# Mutating an antibody Fv against a DUF4156 domain-containing protein

The target is a DUF4156 domain-containing protein from a Deltaproteobacteria bacterium.

Target sequence: MRRLVLFTMLACASVPAVAPDRLAAMHQAKDDEAMRTCTMLGRFVGSSTQPGEKGLTQARDEARAKVAATGATDFVYDSESVMPDVITVAANAYDCRGAEK

Starting Fv, with heavy (HC) and light (LC) chains each numbered sequentially: VH: EVKLQESGGGLVQPGGSMKLSCVASGFTFSKSWMSWVRQSPEKGLEWVAEIQGKAAGYATHYAESVKGKFIISRDDSKSRLYLQMNSLRAEDTGIYYCVLFDLKSQTFAYWGQGTSVTVSS VL: DIQLTQSPAFMAASPGEKVTITCSVSSSINRFKLHWYQQKSETSPKPWIYGASKLASGVPVRFSGSGSGTSYSLTISSMEAEDAATYYCQQTSDVHLTFGGGTKLEIK

The predicted pose of the binder on its target:
């Protein structure tokens, strides 16, 4: 109860609710240049205070969830920052519905 | 044509507060990504904060130097951008520009003329 | 944060001289996220070169940009008096946008 309250406050601040099938349906693109014919919807940051690969995965998952909340069809991981106390990942959301070459 | 006009600068004491405003025209404001950029002789150009458009849920990001003391906001019905500045220090002194971010080029394509902020006792 | 270091901080060039200014980036970035701005006295900065090499509208063809990874440059093939200005590089690879310290270019 008491520990869950602290964890819940951190989780509520950092993770939007997104349906699992929405997350799985998004296509990860190589870079923003590949998305030049799409509409950019937003730029988002995920973060984690956990070190190592676990922290990187958490930061990526948070960024991807924020992207999915926009209704994006595609996304790009734009940058990663690994600092002693925090890992951050930037991701860009795109709507590629109706994009043509 | 895009127009951006800042206002609200002036002299303020250390520890004080100030709110900057920018009125915009010539583009669909609700879709726009807006930022504040400041300039001083000592630090040159420094991005301060951004607020993204409606499709992004108005997501915001802040430079680390101002996180927790500045608040960027917008009123789409008035086509206005704001910057609430709190706990001001001497190093916050500078010219503050309202800027429009162009998503295609990823540059600050349009700048206002700037409003001067001086933090001094 | 990604740091941008410009060199030189100041230079002067005679009309017709080739000018090169550099921007060193603290970690490798996609070159499409590296931009240059020109600022003249008493005016706001304006986009000059974007995506490392693409000229903004109205920029004379004597300007060019190049580079990738951590090393970028702006070149003027033949200096003109109107090119006297301060030039800033900028990155948009990170959500925390940063500028270089600027290169003040004067005409001799």
């Amino acid at each position: 109860m008491r520990r869950l309250v602290l964890f819940t406050m951190l989780a509520c601040a950092s993770v939007p609710a997104v349906a699992p099938d929405r997350l799985a349906a998004m296509h990860q693109a190589k870079d923003d240049e590949a998305m030049r014919t799409c509409t950019m919807l937003g730029r988002f940051v995920g973060s984690s205070t956990q070190p190592g690969e676990k922290g990187l995965t958490q930061a990526r998952d948070e960024a991807r969830a924020k992207v999915a909340a926009t209704g994006a069809t595609d996304f790009v991981y734009d940058s990663e920052s690994v600092m002693p106390d925090v890992i951050t990942v930037a991701a860009n959301a795109y709507d590629c519905r109706g994009a043509e070459k | 044509e895009v127009k951006l006009q800042e206002s609200g600068g002036g002299l303020v004491q250390p520890g004080g507060s100030m709110k900057l405003s920018c009125v915009a025209s010539g583009f669909t404001f609700s879709k726009s990504w807006m930022s504040w950029v400041r300039q001083s002789p000592e630090k040159g150009l420094e991005w301060v904060a951004e607020i993204q458009g409606k499709a992004a849920g108005y997501a915001t990001h802040y430079a680390e130097s101002v996180k927790g003391k500045f608040i960027i906001s917008r009123d789409d019905s008035k086509s206005r951008l704001y910057l609430q500045m709190n706990s001001l220090r001497a190093e916050d002194t500078g010219i503050y520009y309202c800027v429009l971010f162009d998503l295609k080029s990823q540059t600050f394509a349009y700048w206002g003329q700037g409003t001067s902020v001086t933090v001094s006792s | 944060d990604i740091q941008l270091t410009q060199s030189p901080a100041f230079m002067a060039a005679s009309p017709g001289e080739k000018v090169t200014i550099t921007c060193s980036v603290s970690s490798s970035i996609n070159r499409f996220k590296l931009h240059w701005y020109q600022q003249k006295s008493e005016t706001s900065p304006k986009p000059w070169i974007y995506g490392a090499s693409k000229l903004a509208s109205g920029v004379p063809v004597r300007f060019s940009g190049s580079g990738s990874g951590t090393s970028y440059s702006l070149t003027i093939s033949s200096m003109e008096a109107e090119d006297a200005a301060t030039y800033y590089c900028q990155q948009t690879s990170d959500v925390h946008l940063t500028f270089g310290g600027g290169t003040k270019l004067e005409i001799k």

All structures and binding effects described here are computed predictions, not laboratory measurements.

## LC K33P

What happens when proline replaces this CDR-L1 lysine?

Result: The mutation is predicted to diminish binding greatly. LC Lys33 forms salt bridges with target Asp32 and Asp78, whereas the mutant has no reliable docking position. Proline removes the charge and constrains the backbone, and either could matter.

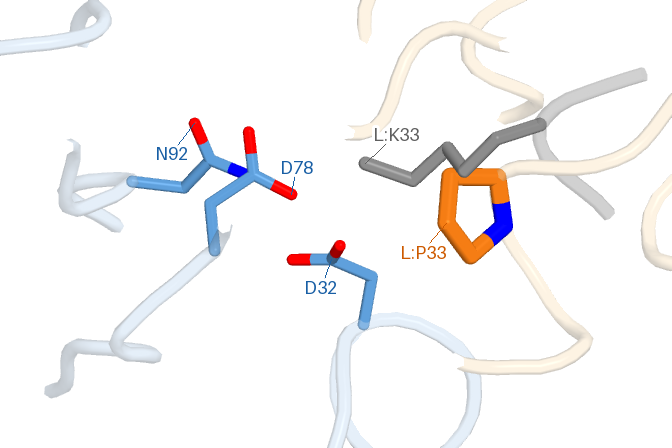
LC K33P near target Asp32, Asp78 and Asn92, with the old side chain gray, the new one orange and target residues blue. Dashes in these pictures mark polar contacts in a single prediction; the text follows the consensus of the predictions, so the two can differ.

## LC T92Q

Does a longer polar side chain suit this CDR-L3 position?

Result: The score is essentially unchanged. The backbone of LC Thr92 hydrogen-bonds to target Arg43, while glutamine only grazes Arg43 and Asp78. A new salt bridge between LC Lys54 and target Glu33 may compensate. The parent sequence stays.

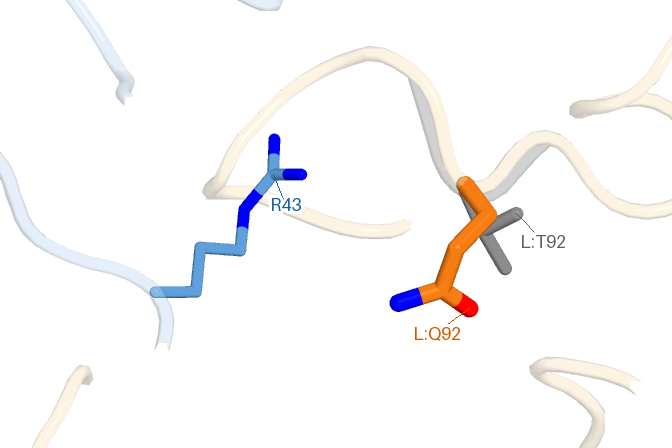
LC T92Q beside target Arg43.

## HC A59L

How does leucine fare in place of this CDR-H2 alanine?

Result: The predicted effect is strongly negative. HC Ala59 rests against target Phe44, and with leucine the model cannot place the antibody dependably. The space probably fits only a small side chain.

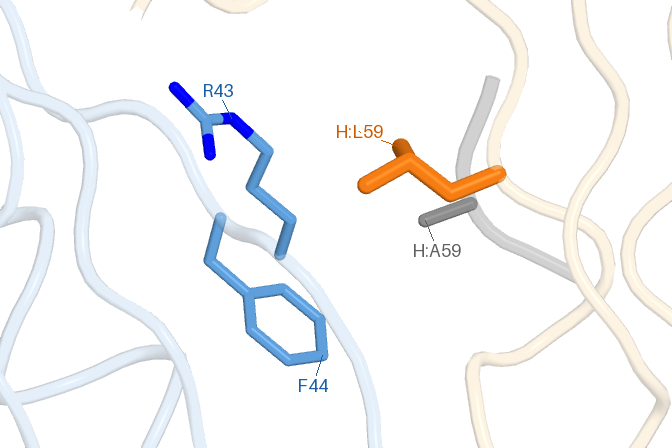
HC A59L near target Arg43 and Phe44.

## HC W33L and LC S93G

What follows from shrinking a residue in both CDR-H1 and CDR-L3?

Result: This mutant is far inferior by the score. In the parent sequence, HC Trp33 covers target Met40, Gly42 and Arg43, and the LC Ser93 backbone hydrogen-bonds to Arg43. No convincing complex remains, and neither mutation can be singled out.

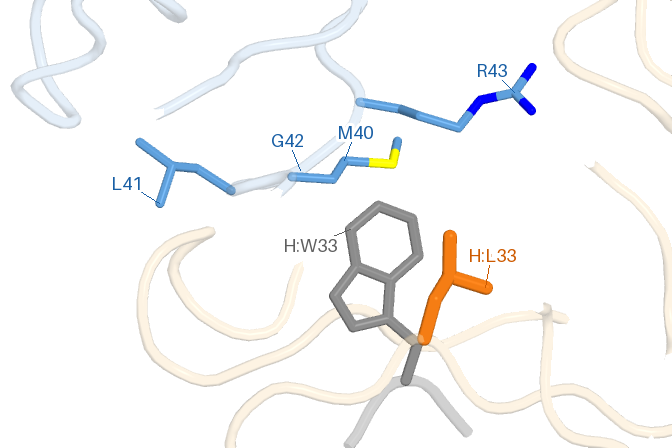
HC W33L with target Met40, Leu41, Gly42 and Arg43.

## LC S93Y

What does tyrosine do at this CDR-L3 position?

Result: Predicted binding holds level, so serine stays. LC Tyr93 keeps the backbone hydrogen bond to target Arg43, lies against Asp78 and Ser79, and hydrogen-bonds to the Asp78 backbone. Extra contacts need not bring a net gain.

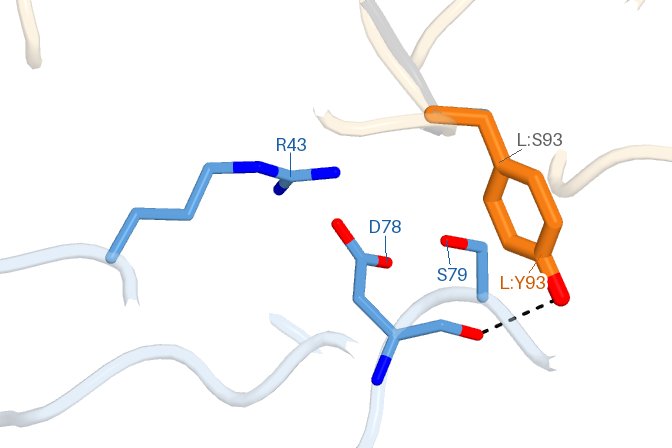
LC S93Y with target Arg43, Asp78 and Ser79.

## LC V95M

Can one hydrophobic residue stand in for another in CDR-L3?

Result: Methionine is predicted to destabilize the complex severely. LC Val95 nestles against target Arg43 and Val45, but the mutant finds no clear binding mode. Valine's short, branched shape probably fits where a long, flexible chain does not.

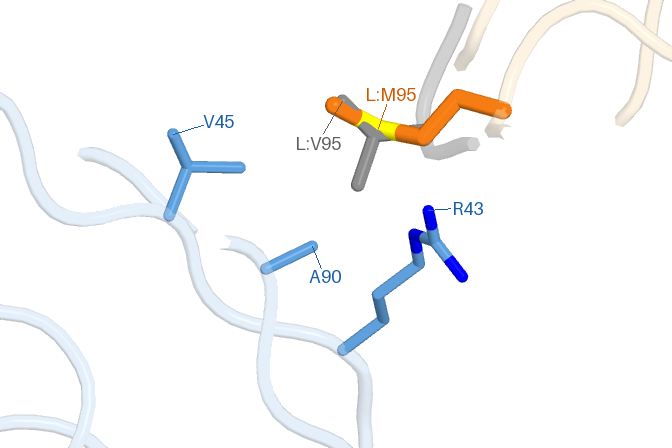
LC V95M near target Arg43, Val45 and Ala90.

## LC F32Y

Does adding a hydroxyl to this CDR-L1 ring matter?

Result: The predicted effect is neutral. Both rings lean on target Glu33, and the hydroxyl gains no hydrogen bond to the target. LC Phe32 is retained.

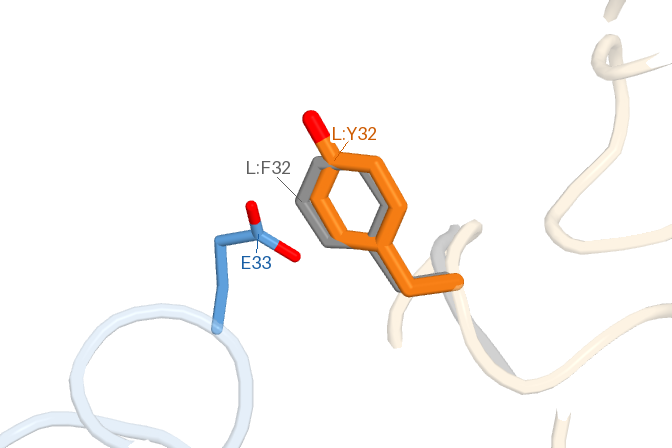
LC F32Y beside target Glu33.

## HC W33F

How does a smaller aromatic ring behave in CDR-H1?

Result: Phenylalanine is predicted to boost binding, and this mutant becomes the parent sequence. The ring still covers target Met40 and Gly42, but touches Leu41 instead of Arg43.

Target Arg43 gains a salt bridge with HC Glu50 and a hydrogen bond from the LC Val95 backbone, while losing the one from LC Thr92. HC Gln106 also hydrogen-bonds to target Tyr94. The smaller ring plausibly leaves room for Arg43 to pair with the glutamate.

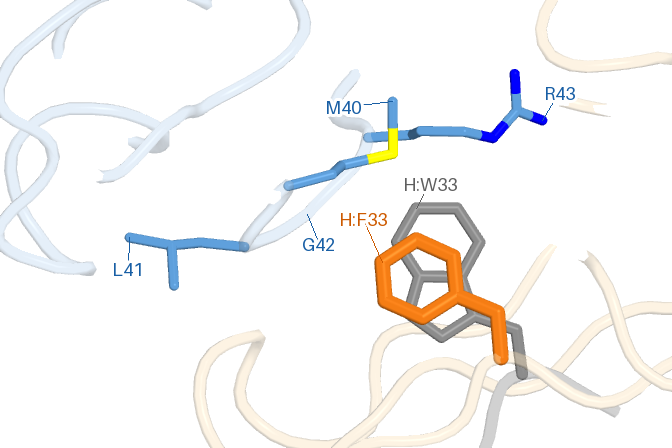
HC W33F with target Met40, Leu41, Gly42 and Arg43.

## LC K54H

What does exchanging lysine for histidine do in CDR-L2?

Result: The mutant scores about the same as the parent sequence and is set aside. Neither residue contacts the target consistently, which likely explains the indifference.

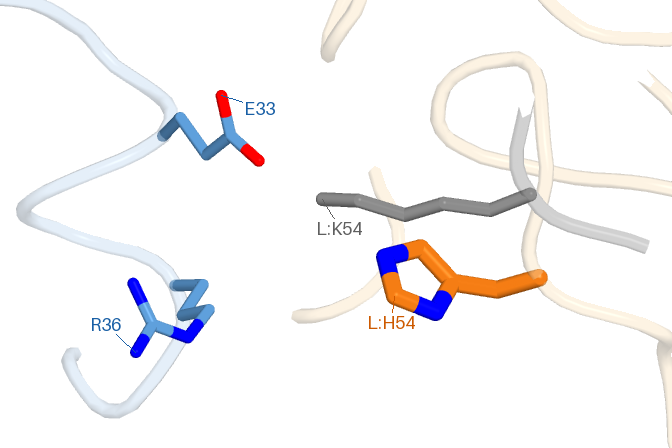
LC K54H with target Glu33 and Arg36.

## HC A55P

How does CDR-H2 respond to a proline?

Result: Predicted binding hardly moves. Alanine and proline both just brush target Leu41 and Thr70, suggesting a peripheral position, although HC Phe33 loses its contact with target Met40. Alanine stays.

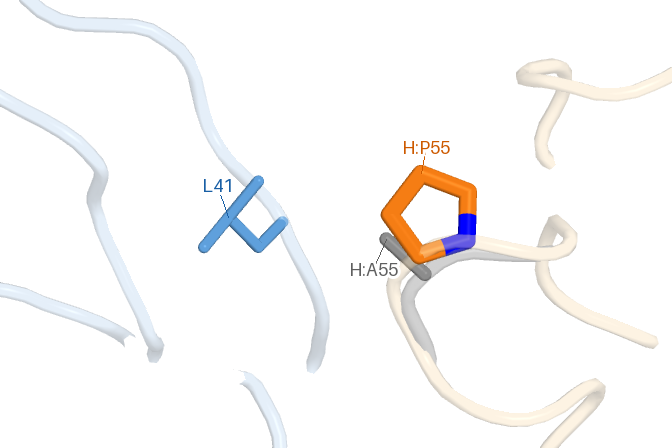
HC A55P near target Leu41.

## HC Q106P and LC K33F

What if nonpolar residues enter CDR-H3 and CDR-L1 together?

Result: The pair is predicted to destabilize the complex greatly. The mutations remove the HC Gln106 side chain that bonds to target Tyr94 and the lysine that pairs with target Asp32 and Asp78, leaving no credible docking. Losing the lysine may suffice, but the two effects cannot be separated.

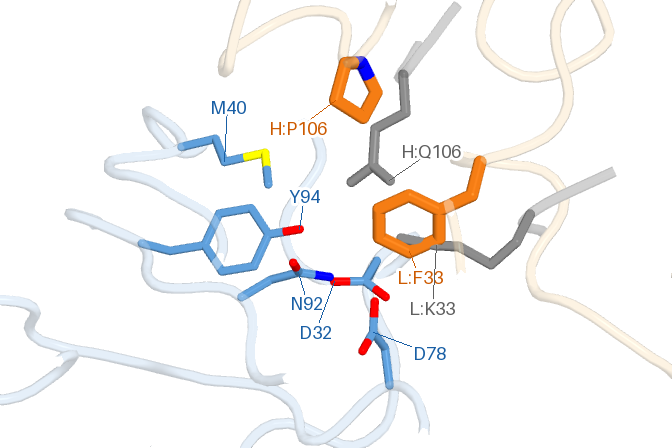
HC Q106P and LC K33F with target Asp32, Met40, Asp78, Asn92 and Tyr94.

## HC F33R

How does arginine compare with the CDR-H1 phenylalanine?

Result: It is far inferior by the score, with no dependable placement. HC Phe33 lies on an uncharged stretch, target Met40 to Gly42. Arginine would probably bury a charge there, close to the target's positive Arg43.

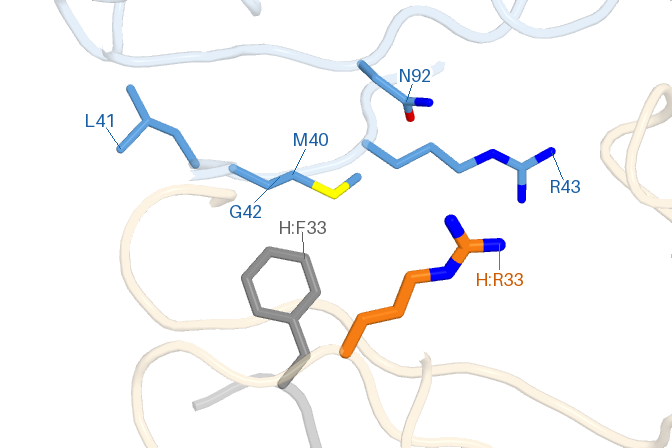
HC F33R with target Met40, Leu41, Gly42, Arg43 and Asn92.

## HC Q52A

What comes of trimming this CDR-H2 glutamine?

Result: Predicted binding is sharply diminished. HC Gln52 lies against target Gly42 and Arg43 and hydrogen-bonds to the Arg43 backbone. Alanine has neither the reach nor the amide, which may be why the mutant's position becomes uncertain.

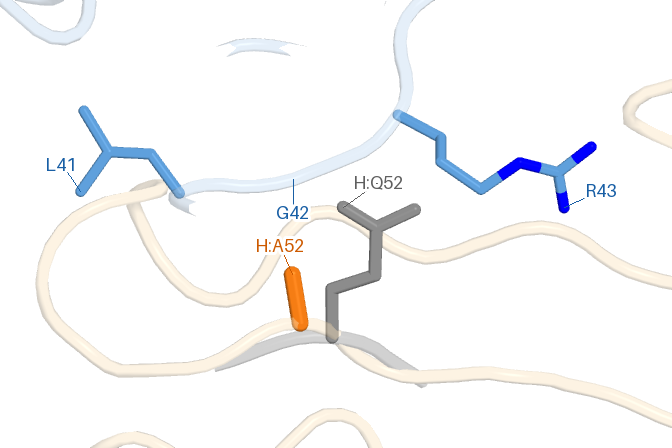
HC Q52A with target Leu41, Gly42 and Arg43.

## HC Q106L and LC N30R

What do a leucine in CDR-H3 and an arginine in CDR-L1 do together?

Result: The predicted effect is positive, and both join the parent sequence. HC Leu106 trades glutamine's hydrogen bond to target Tyr94 for packing against Asp32 and Met40, the latter a natural hydrophobic partner. LC Arg30 presses against target Asp31, which asparagine scarcely reached. Either mutation, or both, could account for the gain.

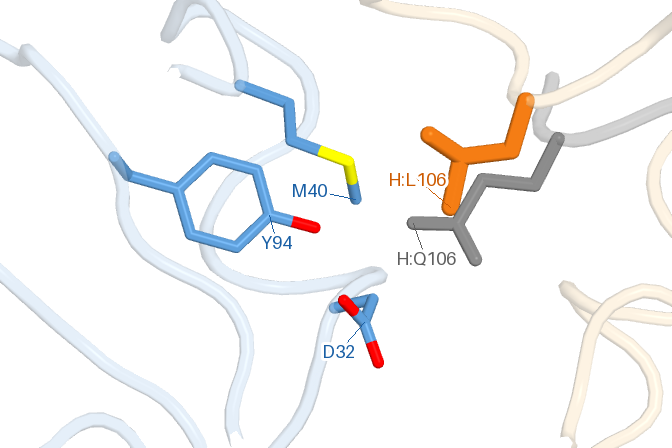
HC Q106L with target Asp32, Met40 and Tyr94.

## LC K33N

Can a neutral polar residue take the place of this lysine?

Result: The predicted effect is strongly negative, and no trustworthy complex forms. Asparagine is short and uncharged, so it cannot reproduce the salt bridges to target Asp32 and Asp78. All three replacements of LC Lys33 lack its charge, pointing to that as the requirement.

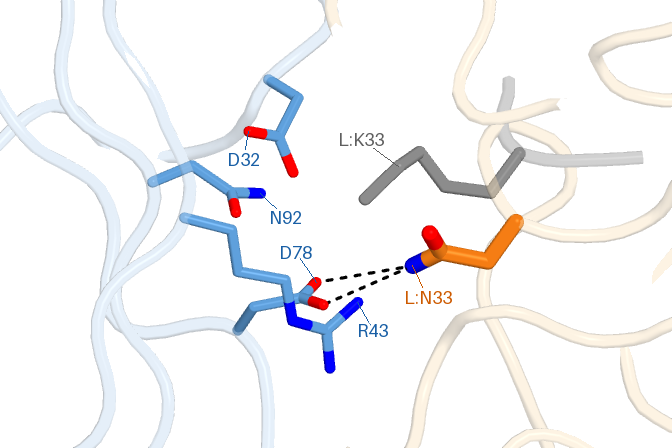
LC K33N with target Asp32, Arg43, Asp78 and Asn92.

## LC S93T

What difference does one methyl group make in CDR-L3?

Result: Threonine is predicted to stabilize the complex and is carried forward. Like serine in this parent sequence, it only skims target Asp78 and Ser79, but the neighboring LC Asp94 gains a hydrogen bond from its backbone to target Asp78. The branched side chain may help set the loop's shape.

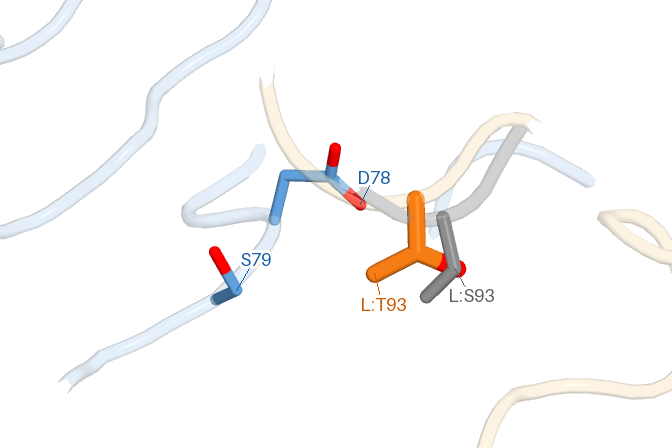
LC S93T near target Asp78 and Ser79.

## LC R30L

What happens when this CDR-L1 position loses its charge?

Result: The score is much the same, and arginine stays. LC Arg30 now forms a salt bridge with target Asp31 but also sits near the positive Lys30. Leucine keeps the packing against Asp31 and sheds both attraction and repulsion, which may roughly cancel.

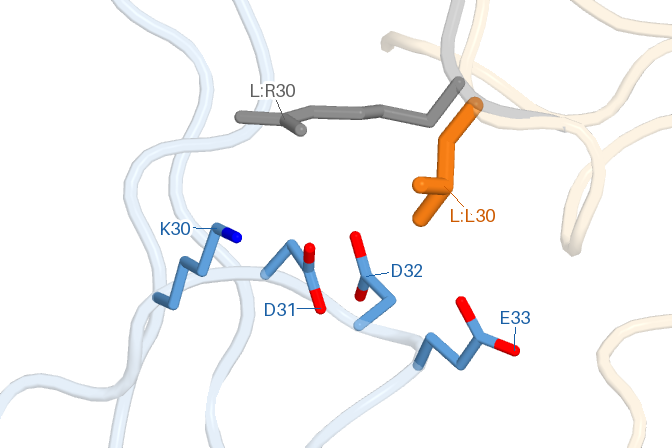
LC R30L with target Lys30, Asp31, Asp32 and Glu33.

## HC F33R in the updated parent sequence

How does this arginine fare alongside HC Leu106, LC Arg30 and LC Thr93?

Result: Again it is predicted to diminish binding greatly. The ring that covers target Met40, Leu41 and Gly42 is gone, and docking is unreliable. The mismatch appears local, since the intervening mutations do not offset it.

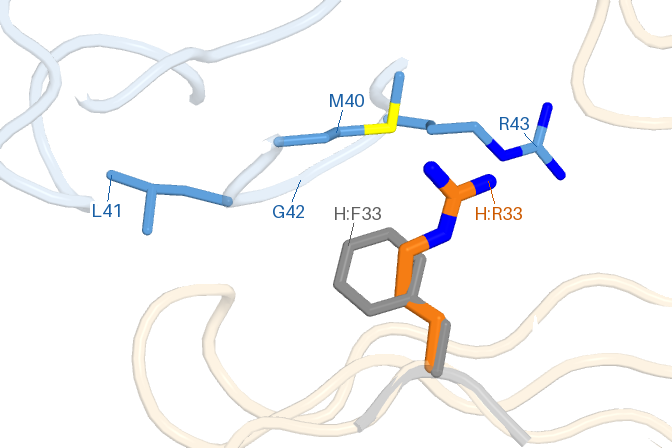
HC F33R laid onto the earlier design's pose, with target Met40, Leu41, Gly42 and Arg43.

## The resulting design and what the target wants

The best design carries HC W33F, HC Q106L, LC N30R and LC S93T. It is far superior to the start by the score, and its interface is predicted with confidence.

Final sequence: VH: EVKLQESGGGLVQPGGSMKLSCVASGFTFSKSFMSWVRQSPEKGLEWVAEIQGKAAGYATHYAESVKGKFIISRDDSKSRLYLQMNSLRAEDTGIYYCVLFDLKSLTFAYWGQGTSVTVSS VL: DIQLTQSPAFMAASPGEKVTITCSVSSSIRRFKLHWYQQKSETSPKPWIYGASKLASGVPVRFSGSGSGTSYSLTISSMEAEDAATYYCQQTTDVHLTFGGGTKLEIK

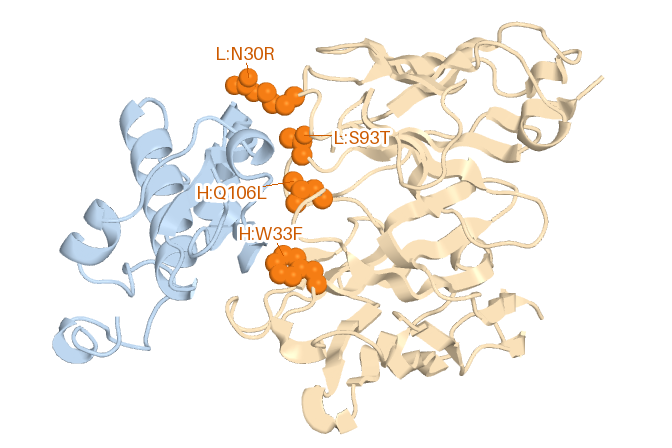
The final complex, with the target pale blue, the binder pale orange and side chains that differ from the start as orange spheres.

The predictions favor a binder that grips the target strand from Thr39 to Val45. Target Met40 to Gly42 prefers a compact aromatic at HC 33, with HC Leu103 and Leu106 also covering Met40. Target Arg43 is the polar hub: it pairs with HC Glu50, its backbone bonds to HC Gln52 and His61, and the backbones of LC Asp94 and Val95 bond to it. Small hydrophobic residues suit the strand's end, with HC Ala56 and Ala59 on target Phe44 and LC Val95 on target Val45.

Beside the strand, the models favor lysine at LC 33 for target Asp32 and Asp78, and threonine at LC 93. LC 30, 32, 54 and 92 and HC 55 each tolerate the alternative tried in the parent of the time. The predictions argue against removing the LC Lys33 charge, shortening HC Gln52, enlarging HC Ala59 or LC Val95, and placing arginine at HC 33.